Tuning a nanobody against a plant phosphotransfer protein

The target was a histidine-containing phosphotransfer protein from the Pentapetalae, a large group of flowering plants. Its binding site was mostly helical, combining hydrophobic residues such as L36, F44, V48 and I51 with polar ones such as Q29, E55, Q81 and S88. Every structure and binding effect described here was computed rather than observed in an experiment.

Target sequence: MLGFGADLLWADMNRLLAFLFHQGVLDEQFLQLQQLQDEASPNFVSEVVNIYFHESEKLLTNLRGLLMEREYKKMGIHLNQFMGSSSSIGAKRVTNVCVAFRAATDQSNRAGCLRALEMLEHEYCYLKNKLHELFQIEQQRALVAGVRYPV

Starting nanobody sequence: DVQLVESGGGLVQPGGSLRLSCAASGRLLSVMLTGWFRQAPGKEREFVVAIDGDGSTYDAVSLEGRFTISRDNAKNTVYLQINSLRPEDTAVYYCASQLGMGGYYSLGEESFPYWGQGTLVTVSS

Backbone model:
């Protein structure tokens, strides 16, 4: 007799992951991040991703302000950071938008920067919502399975 | 919330050695590019060396290999070994970090959102 609730949640989690990889939202770097999670660090992926969210939201706020001030060099600096952090967690579509946005800032292309910022905000919000969904499934699965983590 | 705390600074004689430590919060070093910058009196802060989550190291070429970085994941600590100390190595040394396990980073100080408070190294003649 399989653990009915835990097996269904595990399948839902894997289906969501497969969907996100197929969409190109995530890449293989996210799997490498997952491999670092173990019994000693049972919430490691969510902890790292939450650092990424906090950092990204500061970067987005700063990018919008700098665009209004036409500070293209400073925007490029923030986009370099955003590309690095996004690639580090495997956020492929966000990384790609940051690359395109960086190109627009290099050309001082205000219309291009506005379009790229809107796309970046959209892709970031999509990613955040999907990763929250993933973590909610994982948390429910751990509770149903009775998994204990040292705290 | 990423916190970095440096230690190990002090007064040393030329030709001596010193090991600086940077204790990081949690088990985060395995996903961070963590490194050292220094600021000598009257100078701009400059990159020294860094180590990423995969263990790859990045050195400032001008430092001639006298600066070695290492990481102890069990202690969540990054070390900077400084050998053959010279008076011009006198500076405040800062630990800094950014998310970094994917191999793409900028090493300029502006790309590091997390900083320690610094530890002073003085090399007296």

Residues are numbered sequentially along each chain, without an antibody numbering scheme. At the start, the nanobody's framework residue V2 and CDR1 residue L28 rested against target I51, while its R27 hydrogen-bonded to S41 and its V31 met F44 and V48. CDR3 supplied the other contacts, through L99, M101, E110 and Y114. Each round mutated the best nanobody so far, called the incumbent.

Round 1 combined L28->T in CDR1 with Y104->T in CDR3, and against the target this variant was predicted to perform worse than the incumbent. Threonine 28 still reached target I51, though with less hydrophobic surface than leucine. Y104 had grazed target M83, G84 and S87, whereas its replacement held no lasting contact, and binder M101 lost target Q32. Either smaller side chain could have been responsible.

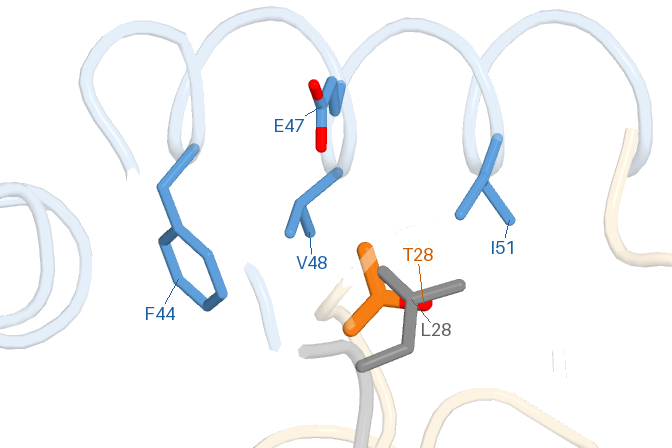
L28->T near target F44, E47, V48 and I51, with the old side chain in gray, the new one in orange and target residues in blue. The close-ups each come from a single predicted structure, whose polar contacts are dashed; the text counts only contacts that most of the models share.

Round 2 tried M101->D in CDR3, which was computed to be a strongly affinity-reducing change. The methionine had lain against target Q29, Q32, L33 and S88, while its backbone hydrogen-bonded to Q29 and S88. With aspartate, the nanobody could not be placed reliably. A short, charged side chain was probably a poor substitute for a flexible, nonpolar one in this partly enclosed spot.

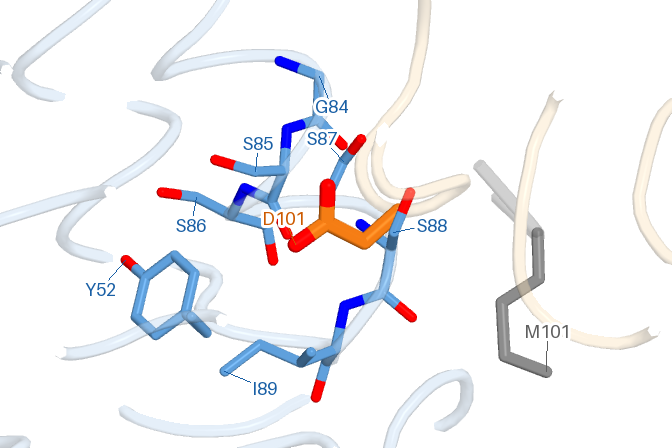
M101->D laid onto the earlier pose, with target Y52 and G84 through I89.

In round 3, what E110->W did, by prediction, was reduce binding sharply. This CDR3 glutamate had leaned on target I77, so a hydrophobic replacement might have seemed suitable, yet no dependable complex emerged. The bulky ring may have disturbed the loop, but the old contact alone did not explain the result.

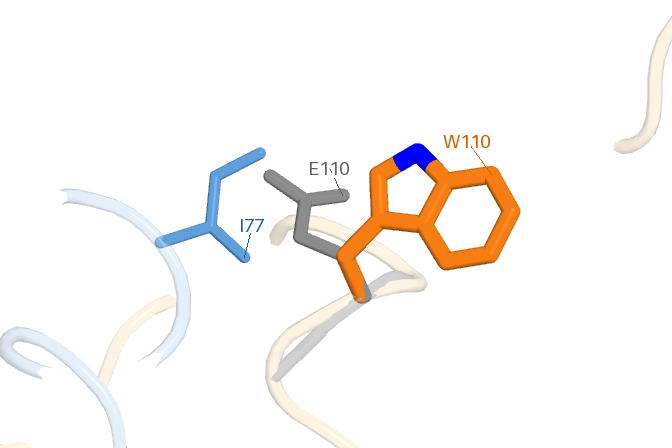
E110->W laid onto the earlier pose, beside target I77.

Round 4 tested L99->A on the target: a probable large impairment. This CDR3 leucine had nestled against target I51, Y52 and S85, and the alanine variant had no trustworthy binding arrangement. Trimming the side chain to a methyl group presumably removed hydrophobic surface that anchored the loop.

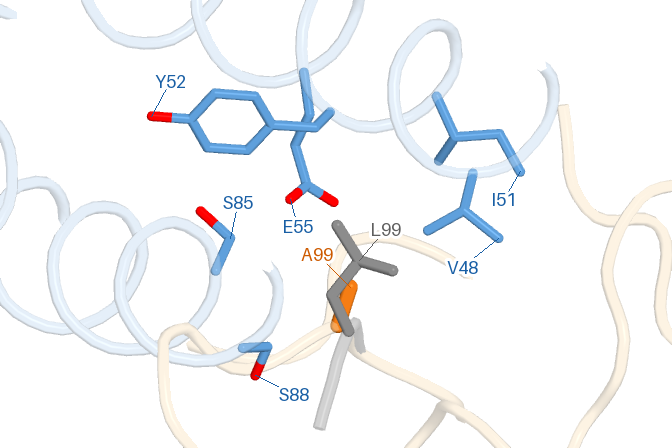
L99->A laid onto the earlier pose, among target V48, I51, Y52, E55, S85 and S88.

Round 5 paired L28->K in CDR1 with S111->D in CDR3, and together they were predicted to strongly disfavor binding. L28 had covered target I51, and S111 had only brushed target Q81. The variant's placement was too uncertain to read new contacts. A charge beside nonpolar I51 was a plausible cost, but it could not be separated from the effect of the aspartate. The starting design remained the incumbent.

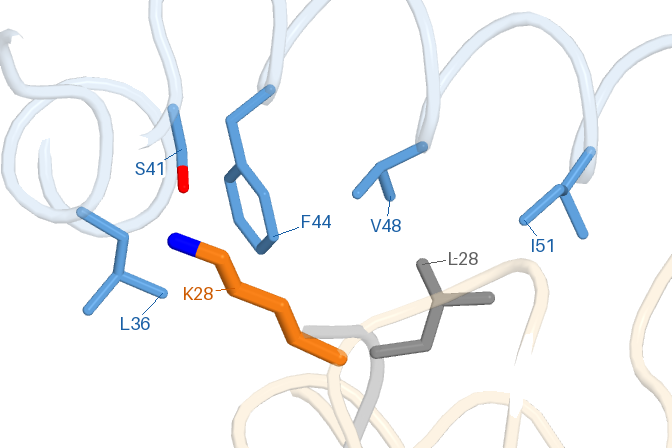
L28->K laid onto the earlier pose, with target L36, S41, F44, V48 and I51.

In round 6's G103->Y variant, the modelled bond with the target was stronger than in the incumbent, and the mutation was kept. The CDR3 glycine had made no persistent contact, and the tyrosine only skimmed target S87. The larger changes were nearby: the backbone of binder L99 gained a hydrogen bond to target S88, and binder Y104 formed a backbone-to-backbone bond with target G84. Replacing a flexible glycine may have settled the loop into a better shape, showing how a mutation can act through its neighbors.

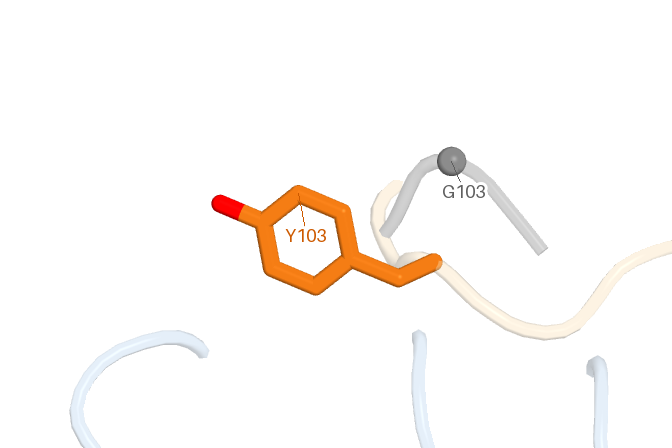
G103->Y, with no target residue close enough to be drawn.

Round 7 introduced P113->K in CDR3, and this variant was expected to perform worse against the target than the new incumbent. Proline had sat against target Q81. Lysine gave that up for a faint contact with target E55, forming no salt bridge despite the opposite charges. A new hydrogen bond from the backbone of binder E110 to Q81 evidently did not compensate.

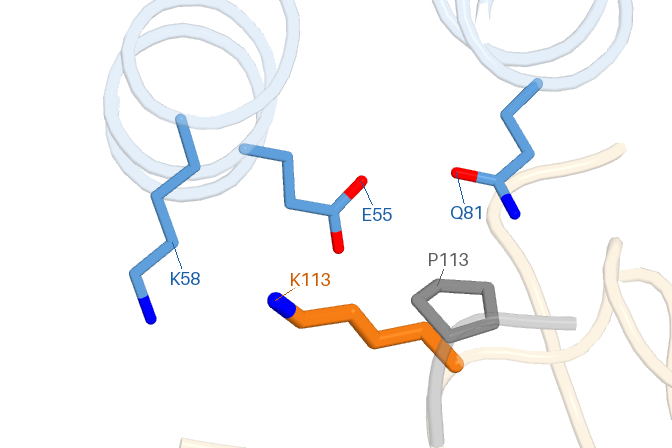
P113->K near target E55, K58 and Q81.

Round 8 applied Y104->T alone, a change computed to be strongly affinity-reducing. In this incumbent the tyrosine lay across target M83, S87, T95 and V99, with backbone hydrogen bonds to G84 and S87. Threonine merely grazed N80 and G84. Binder G100 also lost its backbone bond to target S88, M101 left Q29, and P113 left Q81. The ring, peripheral at the start, now appeared to support much of CDR3.

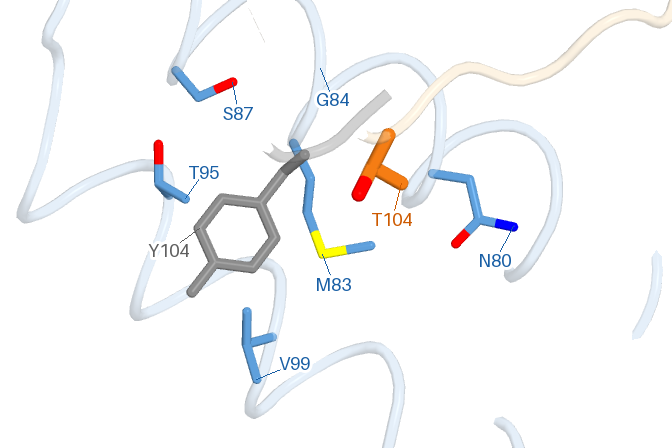
Y104->T with target N80, M83, G84, S87, T95 and V99.

What Y103->E and Y114->D did together in round 9 was greatly reduce predicted binding. In CDR3, Y103 had lightly touched target S87, and Y114 had both rested on and hydrogen-bonded to target E55. No credible complex was obtained. Aspartate near E55 could have been repelled, although the new glutamate might also have contributed.

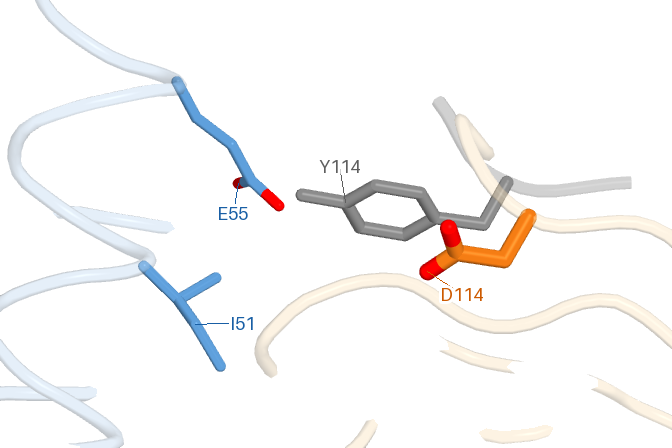
Y114->D near target I51 and E55.

Round 10 tried G102->R with P113->S, both in CDR3: a probable large impairment on the target. The glycine's backbone had hydrogen-bonded to target S88, whereas arginine only brushed Q29 and Q32. Serine traded proline's firm contact with target Q81 for glancing ones with E55, K58 and Q81. Binder S111 gained hydrogen bonds to Q81, but binder L99 and G100 lost their backbone bonds to S88, and Y104 lost its bond to G84. The pair seemed to unseat the loop.

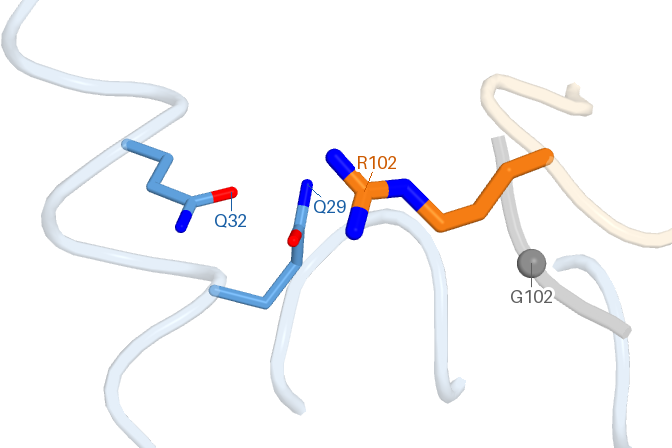
G102->R near target Q29 and Q32, with the old binder laid onto the new pose.

In round 11, R27->Y in CDR1 and Y105->W in CDR3 were jointly predicted to disfavor binding heavily. The arginine had lain against target S41 and hydrogen-bonded to it, while Y105 had only skimmed target G84. The variant could not be positioned with confidence, leaving it unclear whether losing the arginine or enlarging the ring mattered more.

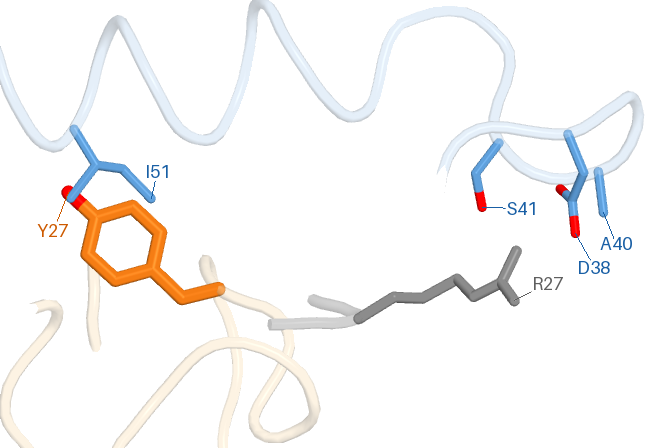
R27->Y laid onto the earlier pose, with target D38, A40, S41 and I51.

With S30->R in CDR1 and L99->F in CDR3, round 12 gave a computed bond with the target stronger than the incumbent's, and both mutations were carried forward. Serine had barely reached target L36 and F44, while arginine laid its long side chain against L36. Leucine had contacted target Y52 and S85, with a backbone bond to S88. Phenylalanine spread across V48, I51, Y52, E55, S85 and S88, although binder Y114 kept only its hydrogen bond to E55. Both mutations plausibly buried more surface, but neither was tested alone.

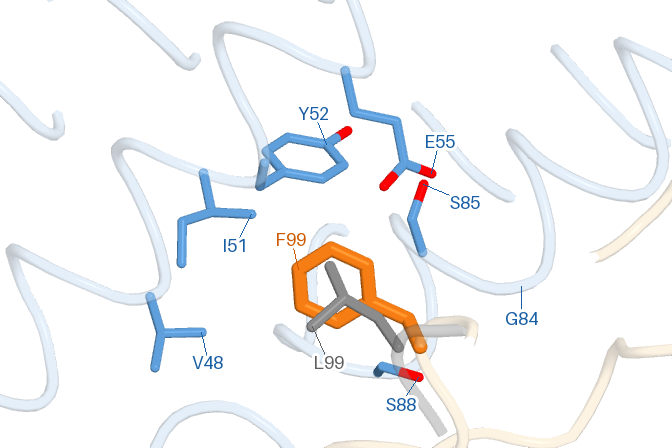
L99->F among target V48, I51, Y52, E55, G84, S85 and S88.

Round 13 made Y114->D by itself, and the variant was predicted to perform far worse than the incumbent. Tyrosine's hydrogen bond to target E55 vanished, and aspartate found no stable partner. Binder R27 swapped its bond to target S41 for a salt bridge with E55, and binder R30 gained contact with F44 and a bond to the backbone of L36. However, L28 lost target I51 and F99 lost E55. The new polar contacts apparently reflected a shifted, poorer fit.

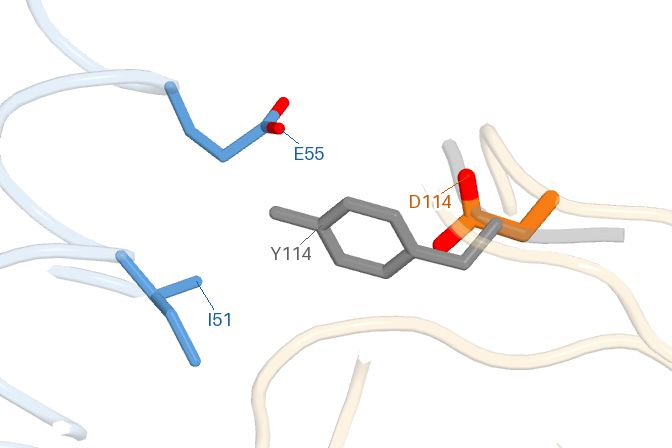
Y114->D beside target I51 and E55.

Round 14's G100->L, in CDR3, was modelled as a strongly affinity-reducing change. Leucine touched target S88 as lightly as glycine had. Binder E110 gained a backbone bond to target Q81, but V31 lost target V48, F99 lost Y52 and P113 lost Q81. The loop probably needed glycine's small size or backbone freedom here.

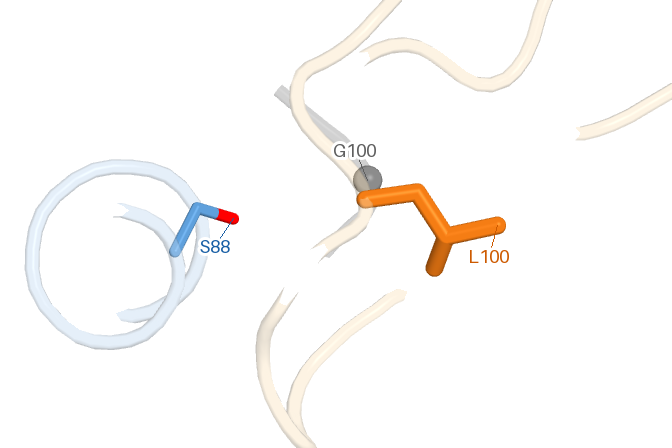
G100->L beside target S88.

In round 15, what F99->I and Y114->E did in CDR3 was cut predicted binding substantially. Isoleucine kept target I51, Y52 and S85 but not V48, E55 or S88. Glutamate replaced the hydrogen bond to E55 with a nearby like charge. CDR1 shifted, with R27 reaching target A40, R30 bonding to the backbone of L36, and L28 moving from I51 to F44. Binder M101 and P113 lost target Q32 and Q81, respectively. Reduced coverage and repulsion were both plausible causes.

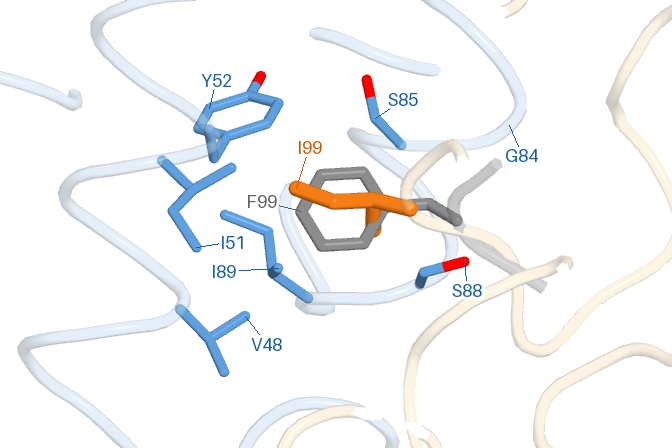
F99->I with target V48, I51, Y52, G84, S85, S88 and I89.

Round 16 tested P113->L on the target: a probable impairment. Leucine preserved the contact with target Q81, and binder E110 gained a backbone bond there. However, binder F99 lost target V48 and E55, and binder D1 came close to the similarly charged E55. Touching Q81 was apparently only part of proline's role.

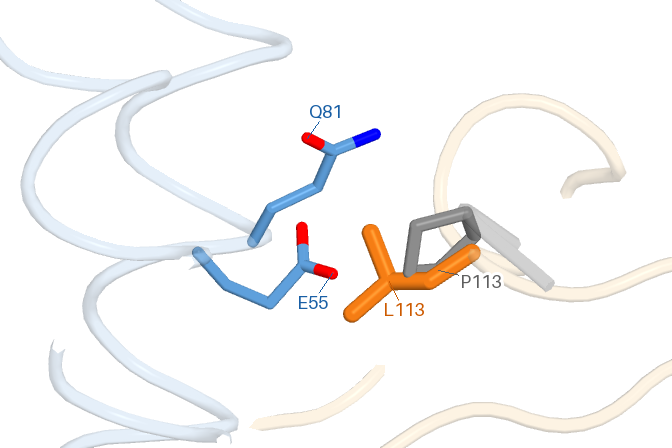
P113->L near target E55 and Q81.

In round 17, P113->G was also predicted to disfavor binding. Glycine retained only a trace of the contact with target Q81, although binder Y103 settled against target S87. Since long, hydrophobic and minimal replacements had all fared worse, proline's rigid ring probably helped to shape CDR3.

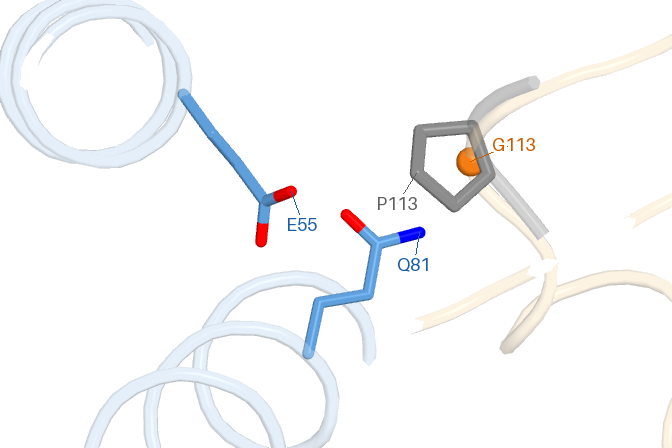
P113->G near target E55 and Q81.

In round 18's L28->F variant, the predicted bond with the target was stronger than in the incumbent, and the mutation was kept. Both CDR1 side chains rested against target I51. The broader ring may have covered this hydrophobic spot more fully, but the unchanged contact did not itself explain the gain.

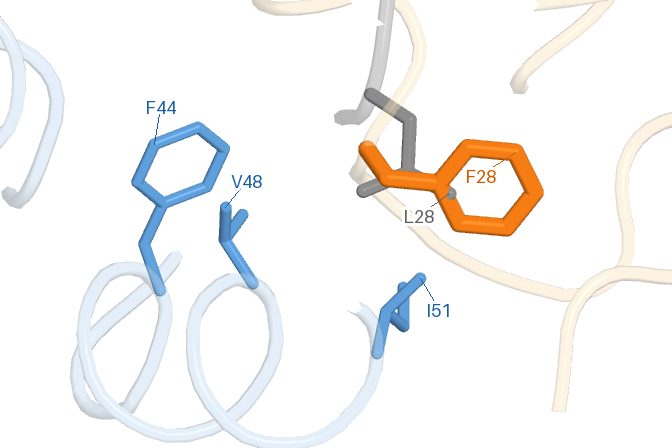
L28->F near target F44, V48 and I51.

This variant was the overall best, carrying L28->F, S30->R, L99->F and G103->Y. Its interface was modelled with confidence, and its predicted binding was far better than that of the starting design.

Final nanobody sequence: DVQLVESGGGLVQPGGSLRLSCAASGRFLRVMLTGWFRQAPGKEREFVVAIDGDGSTYDAVSLEGRFTISRDNAKNTVYLQINSLRPEDTAVYYCASQFGMGYYYSLGEESFPYWGQGTLVTVSS

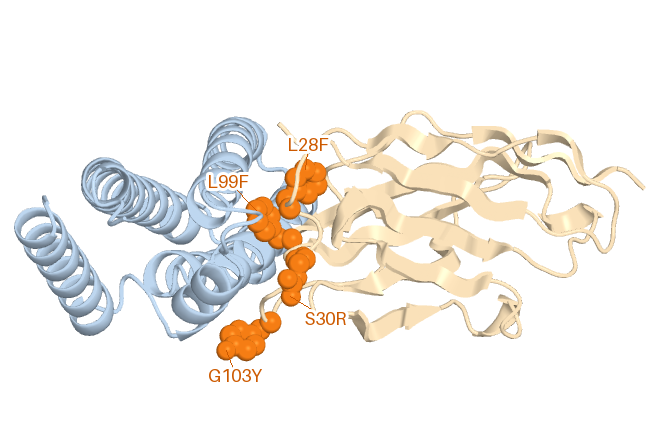
The whole final complex, with the target in pale blue, the binder in pale orange and side chains that differ from the start as orange spheres.

For this target, the predictions favored broad hydrophobic coverage of F44, V48, I51 and Y52, supplied by binder F28, V31 and F99, with V2 alongside. Binder R27 and R30 reached target S41 and L36, though neither was tested alone. CDR3 was best served by a flexible, nonpolar M101 against target Q29, Q32, L36 and S88, an aromatic Y104 over M83, S87 and T95, and Y114 hydrogen-bonding to E55. Loop shape seemed equally important, favoring glycine at binder position 100, tyrosine at 103 and proline at 113, with G102 bonding to target S88 through its backbone. The predictions argued against shrinking binder position 99 or 104, adding bulk at 100 or 110, and placing an acid at 101 or at 114, beside target E55.